# Reshaping a nanobody against a Rothia DUF7710 protein

The surface this nanobody covers has an aromatic patch, an exposed loop, and a stretch of strands where hydrophobic and polar side chains mix. It belongs to a DUF7710 domain-containing protein from Rothia. Every structure and binding outcome here is a computed prediction, with no measurement behind it.

Target sequence: MDELYIWVVQGSSASFPSAIFSSREKAVRWIEKYKISGILSKYPLDISIYDWAITQGLFKPKRDDQKTPGFIQSFSTVHIEDSQYVDGVEEG

Starting nanobody: QVQLAESGGGLVQPGGSLRLSCSASGGYFELYKMGWYRQAPGKQRELVASIGDFTNRGTNYADSVKGRFTISRDNVEKRVYLEMNNLKPEDTAVYYCNARTPGGLYWGQGTQVTVSS

Here is the predicted structure of the unmutated complex.
């Protein structure tokens, strides 16, 4: 079964993502329309970044602190594709 | 939320060396991509060097600093370093420590590096 992905926009200074899109093109169009500043990230659907990283062989939790709720809920990896936007323009 | 503090800047003669340090507090340090940026007066901020999180610690350097600068990190002490060798007047700038995740970008206050006779 192929993995499905969604595109999440976390605005600068925002406490929560305000937009989620089924494709990068839709997300970029919205970012450009409103001149959004923030981070656009590609998330796998129906799986956490933590569990996804384990299934991809990118990470194996060995230390007890890597198995705590705090670590799991905060987990990220550079293997998740993201791009920074400033005033609707991609900066990296 | 992570907080970053830079140190190690100063005045140095051309050809000299400096070591910048950035300490981090809050959050899970090993999960952040870390980097050093710099900004000279009247210029845009530019990436100097970056180092990935614990899942991929690959490094990247701006062409202008390759072979002279080295980025490294210590996940136990929650520090990132920039070793700067063979410094040139063109390296004069405020140097900023940066931490990045999909959830946010975090910056330090900056440390001044001045390369002058």
């Amino acid at each position: 079964m192929d993995e499905l992905y969604i595109w999440v926009v976390q605005g600068s200074s925002a406490s929560f993502p305000s937009a989620i899109f089924s494709s990068r093109e839709k997300a970029v169009r919205w970012i450009e329309k409103y001149k959004i500043s923030g981070i656009l990230s590609k998330y796998p659907l129906d799986i956490s970044i933590y569990d996804w990283a384990i299934t991809q062989g990118l990470f194996k939790p060995k230390r007890d602190d890597q198995k705590t709720p705090g670590f799991i809920q905060s987990f990220s990896t550079v293997h998740i594709e993201d791009s920074q936007y400033v005033d609707g323009v991609e900066e990296g | 939320q992570v907080q970053l503090a830079e140190s190690g800047g100063g005045l140095v003669q051309p050809g000299g060396s400096l070591r910048l340090s950035c300490s981090a507090s809050g959050g899970y340090f090993e999960l952040y991509k870390m980097g050093w940026y710099r900004q000279a007066p009247g210029k845009q901020r530019e990436l100097v060097a970056s180092i990935g999180d614990f899942t991929n610690r690959g490094t990247n350097y701006a062409d202008s600093v390759k072979g002279r600068f080295t980025i490294s990190r210590d996940n136990v002490e929650k520090r990132v370093y920039l070793e700067m060798n063979n410094l040139k007047p063109e390296d004069t700038a405020v140097y900023y420590c940066n931490a990045r995740t999909p959830g946010g970008l975090y910056w330090g206050q900056g440390t001044q590096v001045t390369v002058s006779s």

Numbering runs sequentially along each chain, without antibody conventions. All swaps are in the binder, and each design is built on and compared with the current lead, initially the starting nanobody.

## L31F, T101Y and P102E

Q: Do L31F, T101Y and P102E help, hurt or make no difference?

A: They are predicted to hurt. In CDR1, F31 keeps leucine's packing against target F71, S74 and F75 but loses a backbone hydrogen bond to target S76. In CDR3, Y101 gains one to the backbone of target S74, while E102, like the proline before it, only grazes the surface. The cost cannot be assigned to one swap.

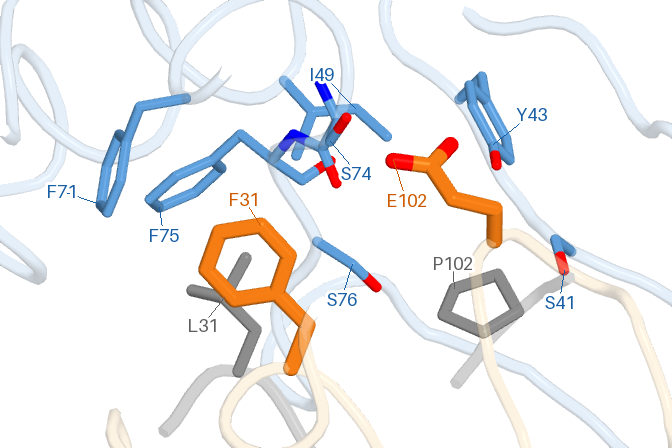
L31F and P102E near target Y43, F71, F75 and S76, with old side chains gray, new ones orange and target residues blue. Dashes in these pictures mark polar contacts in a single prediction; the description keeps to bonds found in a majority of the models.

## L105N

Q: Briefly, what is the expected effect of L105N?

A: It is expected to enhance binding. Leucine in CDR3 simply rests against target Q84, whereas asparagine hydrogen-bonds to it and also touches target I39. Pairing one amide with another probably suits this polar spot. This design becomes the current lead.

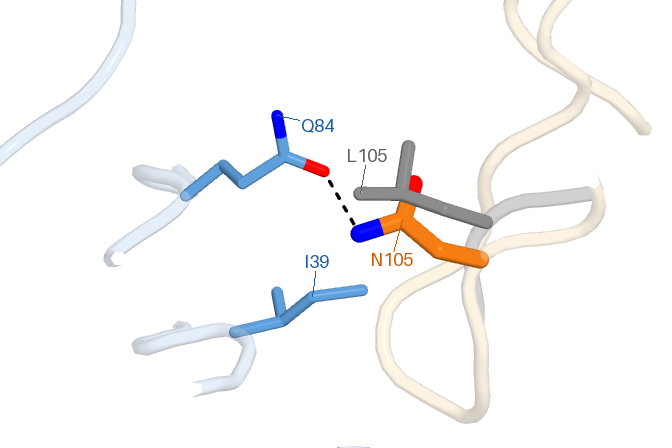
L105N beside target I39 and Q84.

## Y28A and D53N

Q: What do Y28A and D53N do to affinity?

A: They lower predicted affinity sharply, leaving no reliable bound arrangement. Binder Y28 lies against target G70, F71 and S74 and hydrogen-bonds to the F71 backbone, which alanine is too small to reproduce. D53, in CDR2, contacts target T77 and V78 and bonds to the V78 backbone. Either change could be responsible.

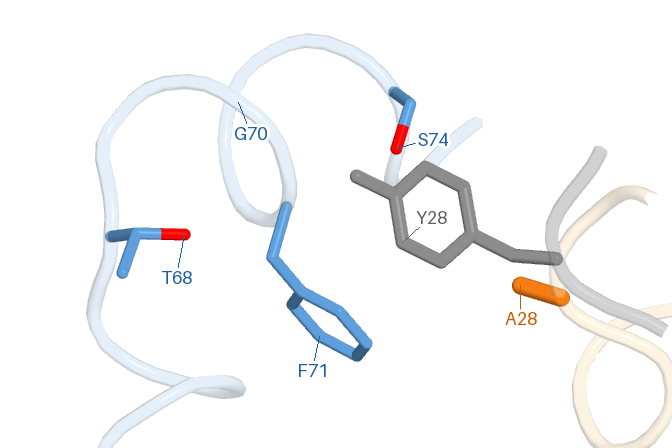
Y28A with target T68, G70, F71 and S74.

## E30S and R100L

Q: How would you rate E30S with R100L?

A: The pair is predicted to hurt badly, and the complex becomes uncertain. In the current lead, binder E30 forms a salt bridge with target R63, and binder R100 forms one with target D82. Removing both charged partners is a plausible cause, though their shares are unknown.

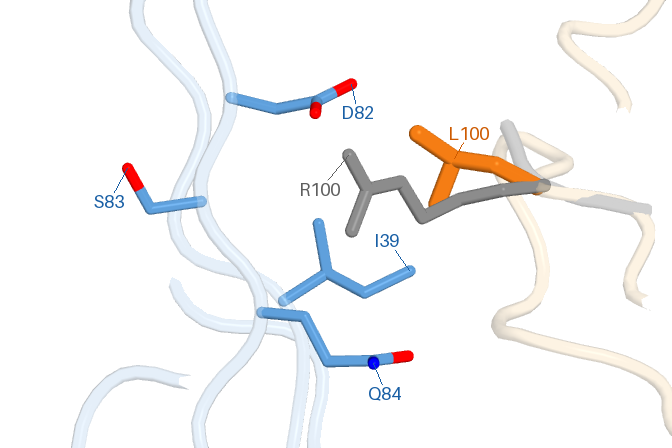
R100L near target I39, D82 and Q84, overlaid on the earlier design's pose.

## E30Y and L31N

Q: What should we expect from E30Y and L31N?

A: Much weaker predicted binding, with no trustworthy placement on the target. Tyrosine cannot replace the salt bridge to target R63, and asparagine puts a polar group where leucine meets target F71 and F75. Either mismatch might unsettle CDR1.

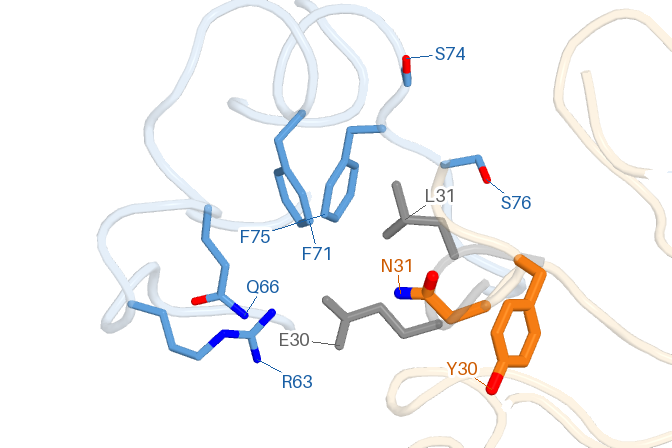
L31N and E30Y near target R63, F71 and F75, overlaid on the earlier design's pose.

## N56G

Q: Where does N56G take affinity?

A: Far down, in the prediction. Asparagine in CDR2 touches target V78 and H79, while glycine makes no lasting contact. Binder D53 and T55 also lose their hydrogen bonds to the target loop, although binder K33 gains a salt bridge to target D82. In this setting, the cost may come from disturbing those CDR2 neighbours.

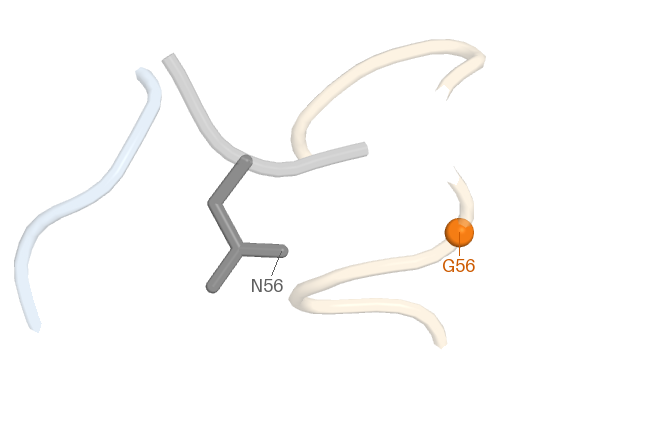
N56G, with the old binder overlaid on the new pose and no target residue near enough to draw.

## R100H and P102L

Q: Are R100H and P102L helpful, harmful or neutral?

A: Helpful, by prediction. H100 stays against target I39 and trades the salt bridge to D82 for a hydrogen bond. Proline touches target S41 and Y43, whereas L102 reaches Y43, I49, I80 and D82 and adds a backbone hydrogen bond to S76. Leucine plausibly fills this largely hydrophobic site better, and unlike proline it has a backbone NH to offer. Both swaps enter the current lead.

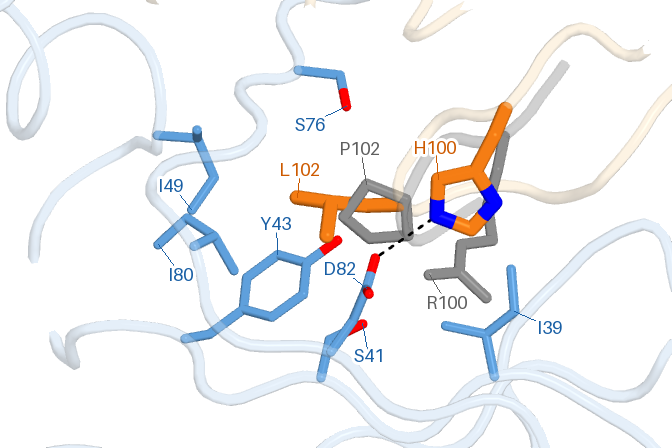
P102L and R100H among target I39, Y43, I49, S76, I80 and D82.

## L102Y

Q: How should L102Y affect binding?

A: It is expected to diminish binding greatly. With tyrosine, no dependable complex emerges. The space that leucine occupies among target Y43, I49 and I80 may be too tight for a long, rigid side chain.

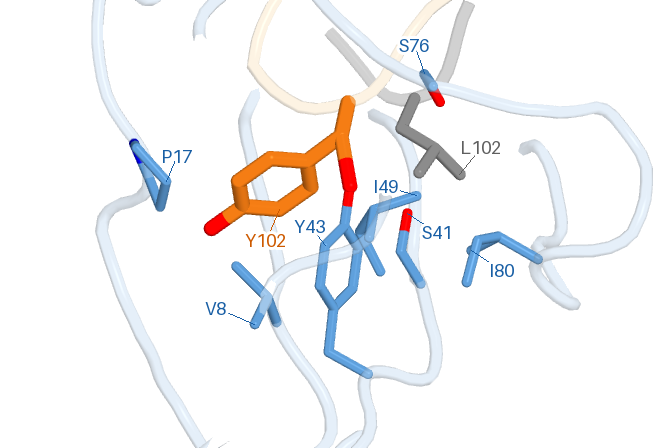
L102Y among target S41, Y43, I49 and I80.

## F54W

Q: What happens to affinity with F54W?

A: Predicted affinity falls steeply. Phenylalanine in CDR2 touches both target F59 and F75, while tryptophan keeps only F59. The larger ring apparently cannot settle against both partners.

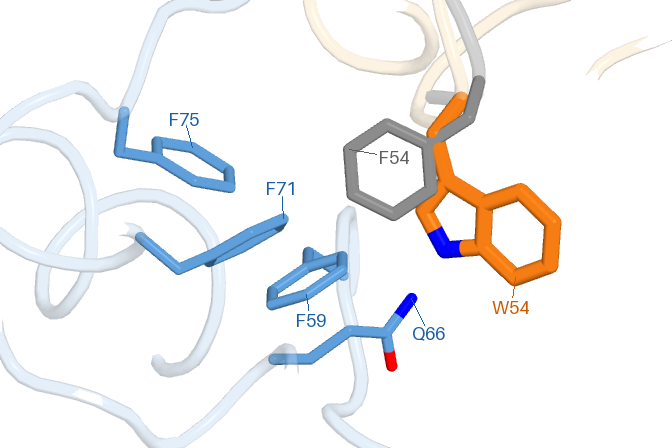
F54W with target F59, F71 and F75.

## L31V, L102S and G103K

Q: What is your verdict on L31V, L102S and G103K?

A: They are predicted to hurt severely, with no convincing docking. Valine shortens the side chain facing target F71 and F75, serine removes most of the bulk facing Y43, I49 and I80, and lysine adds length and charge where glycine skims target Q10. Any of these could contribute.

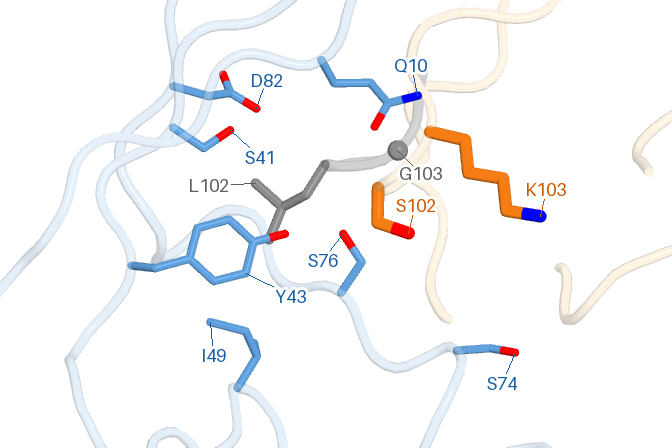
L102S and G103K near target Q10, Y43 and I49, overlaid on the earlier design's pose.

## R57P and H100R

Q: What effect do you expect from R57P and H100R?

A: Essentially none on predicted binding, so the current lead stays. Binder position 57 has no lasting target contact with either residue. R100 keeps the contact with target I39 and restores the salt bridge to D82. Arginine and histidine both seem to serve, which hints that P102L drove the earlier gain.

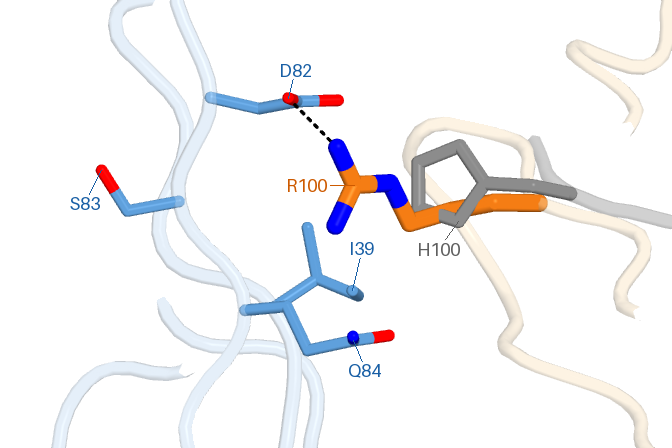
H100R beside target I39, D82 and Q84.

## N56G, R57P and T101N

Q: Which way do N56G, R57P and T101N move affinity?

A: They raise predicted affinity, and all three join the current lead. G56 only brushes target H79, which asparagine rested against, P57 stays off the target, and N101 contacts target S76 as threonine did. Binder L102 gains packing on S76, but the contacts explain little. N56G alone was costly in an earlier lead, so its effect evidently depends on context, perhaps on the adjacent proline restraining the loop.

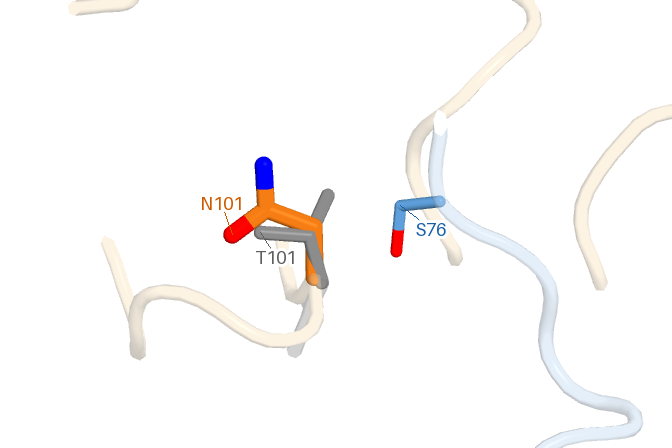
T101N beside target S76.

## G56A and L102H

Q: Do G56A and L102H help, hurt or neither?

A: Neither, as modelled, and they are not kept. A56 regains contact with target H79. H102 keeps target Y43 and I80 and loses I49, but hydrogen-bonds to D82 and the T77 backbone. These polar bonds may offset lost hydrophobic contact, with a ring compact enough to fit.

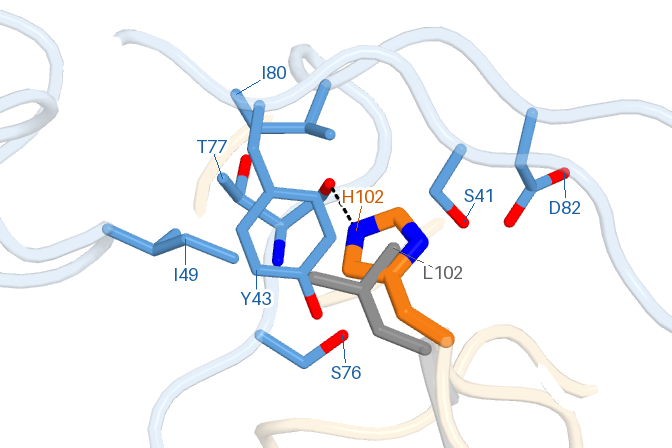
L102H among target Y43, I49, T77, I80 and D82.

## D53T

Q: What is the short forecast for D53T?

A: A large expected loss of binding. Aspartate sits against target T77 and V78 and accepts a hydrogen bond from the V78 backbone, while threonine hardly reaches V78. Binder F54 also loses target F75, and L102 loses its bond to target S76, suggesting that D53 helps position the wider interface.

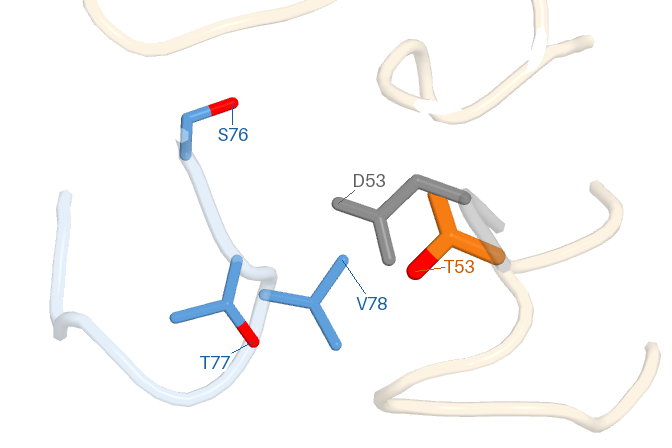
D53T beside target S76, T77 and V78.

## T55Y and N105Y

Q: How does affinity respond to T55Y and N105Y?

A: It drops a long way in the prediction. Y55 gives up threonine's hydrogen bond to target T77 and reaches F59 and Q66 instead, while binder F54 loses both aromatic partners. Y105 touches target I39 and Q84 without asparagine's hydrogen bond. Crowding out F54 is one plausible cause, but the swaps are not separated.

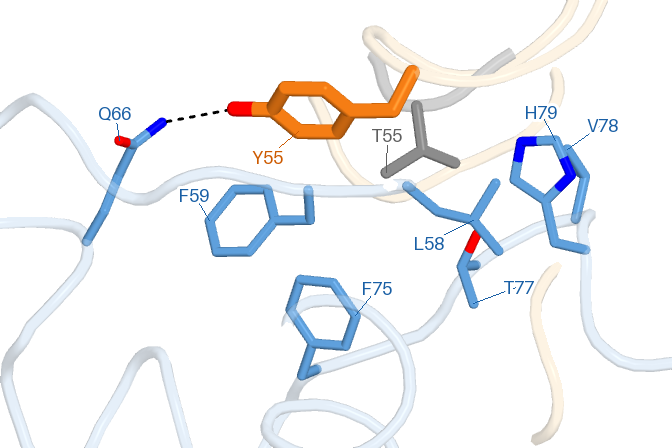
T55Y with target F59, Q66, F75, T77 and H79.

## F54I, T55L and H100R

Q: How do F54I, T55L and H100R rate?

A: They are predicted to hurt. I54 keeps target F59 but loses F75. L55 spreads across target L58, F59, F75, T77 and H79, yet forfeits threonine's hydrogen bonds. R100 again pairs with target D82. Since arginine was tolerated before, the CDR2 swaps are the likelier cause, despite leucine's broader contact.

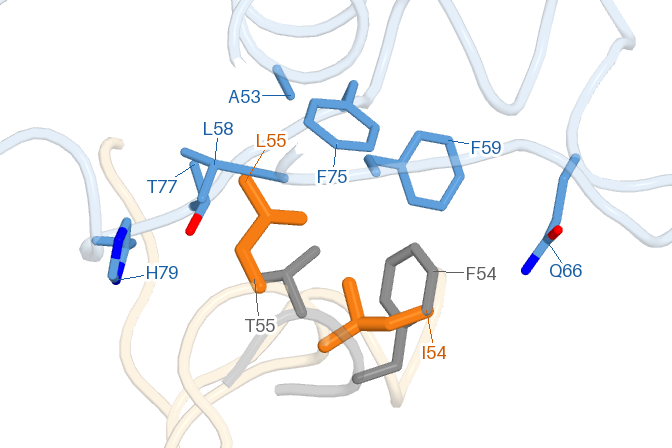
T55L and F54I with target L58, F59, F75, T77 and H79.

## G104A

Q: What change in binding should G104A bring?

A: Little or none is expected, and the current lead stands. Glycine and alanine at this CDR3 position both just graze target I39, so the extra methyl group seems to find little to do.

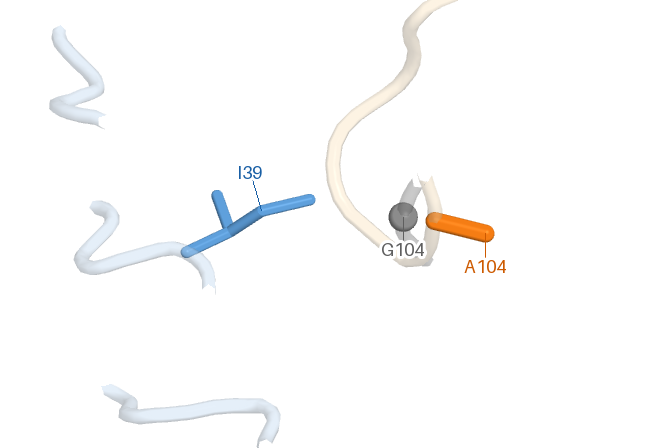
G104A near target I39.

## D53L

Q: What does D53L do to affinity?

A: It lowers predicted affinity drastically, and no credible bound structure results. Leucine is close to aspartate in shape, but its side chain cannot hydrogen-bond to the backbone of target V78. Together with D53T, this suggests that the site needs a polar group with the right reach.

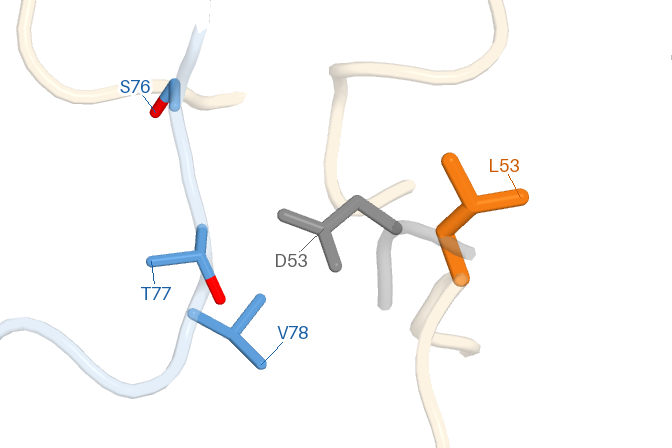
D53L beside target S76, T77 and V78.

## What this target wants from a binder

The best design carries N56G, R57P, R100H, T101N, P102L and L105N. Its predicted binding is far better than that of the start, with moderate confidence in the modelled interface.

Final nanobody: QVQLAESGGGLVQPGGSLRLSCSASGGYFELYKMGWYRQAPGKQRELVASIGDFTGPGTNYADSVKGRFTISRDNVEKRVYLEMNNLKPEDTAVYYCNAHNLGGNYWGQGTQVTVSS

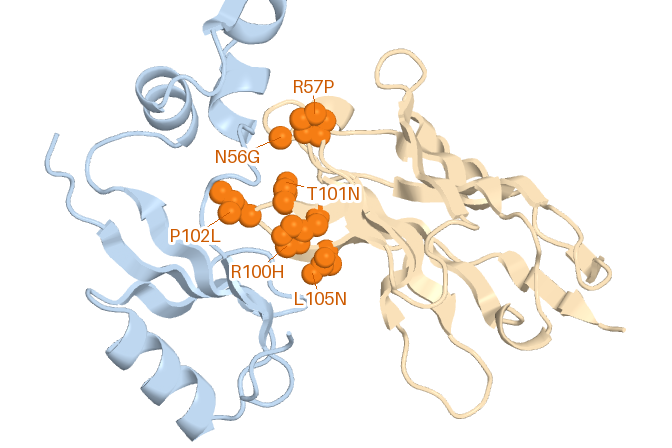
The final complex, with the target pale blue, the binder pale orange and side chains that differ from the start as orange spheres.

In CDR2, the predictions favor binder D53 bonding to the backbone of target V78, and F54 spanning target F59 and F75. Single swaps at either position are very costly. They also favor a small hydrogen-bonding T55 beside target T77, though it was only changed alongside other residues. G56 is favored only in combination, here with P57 and N101.

In CDR3, they favor a medium-sized side chain at 102 against target Y43 and I80, with leucine retained and histidine apparently tolerated. Position 100 suits a donor for target D82, either histidine or arginine, and 105 suits an amide facing target Q84.

In CDR1, they favor keeping Y28 and L31 on the aromatic patch around target F71, and E30 opposite target R63, although this evidence comes only from combined swaps.

The changes to avoid, on these predictions, are oversized rings at 54 or 102, replacing D53, and trading well-placed hydrogen bonds for bulk.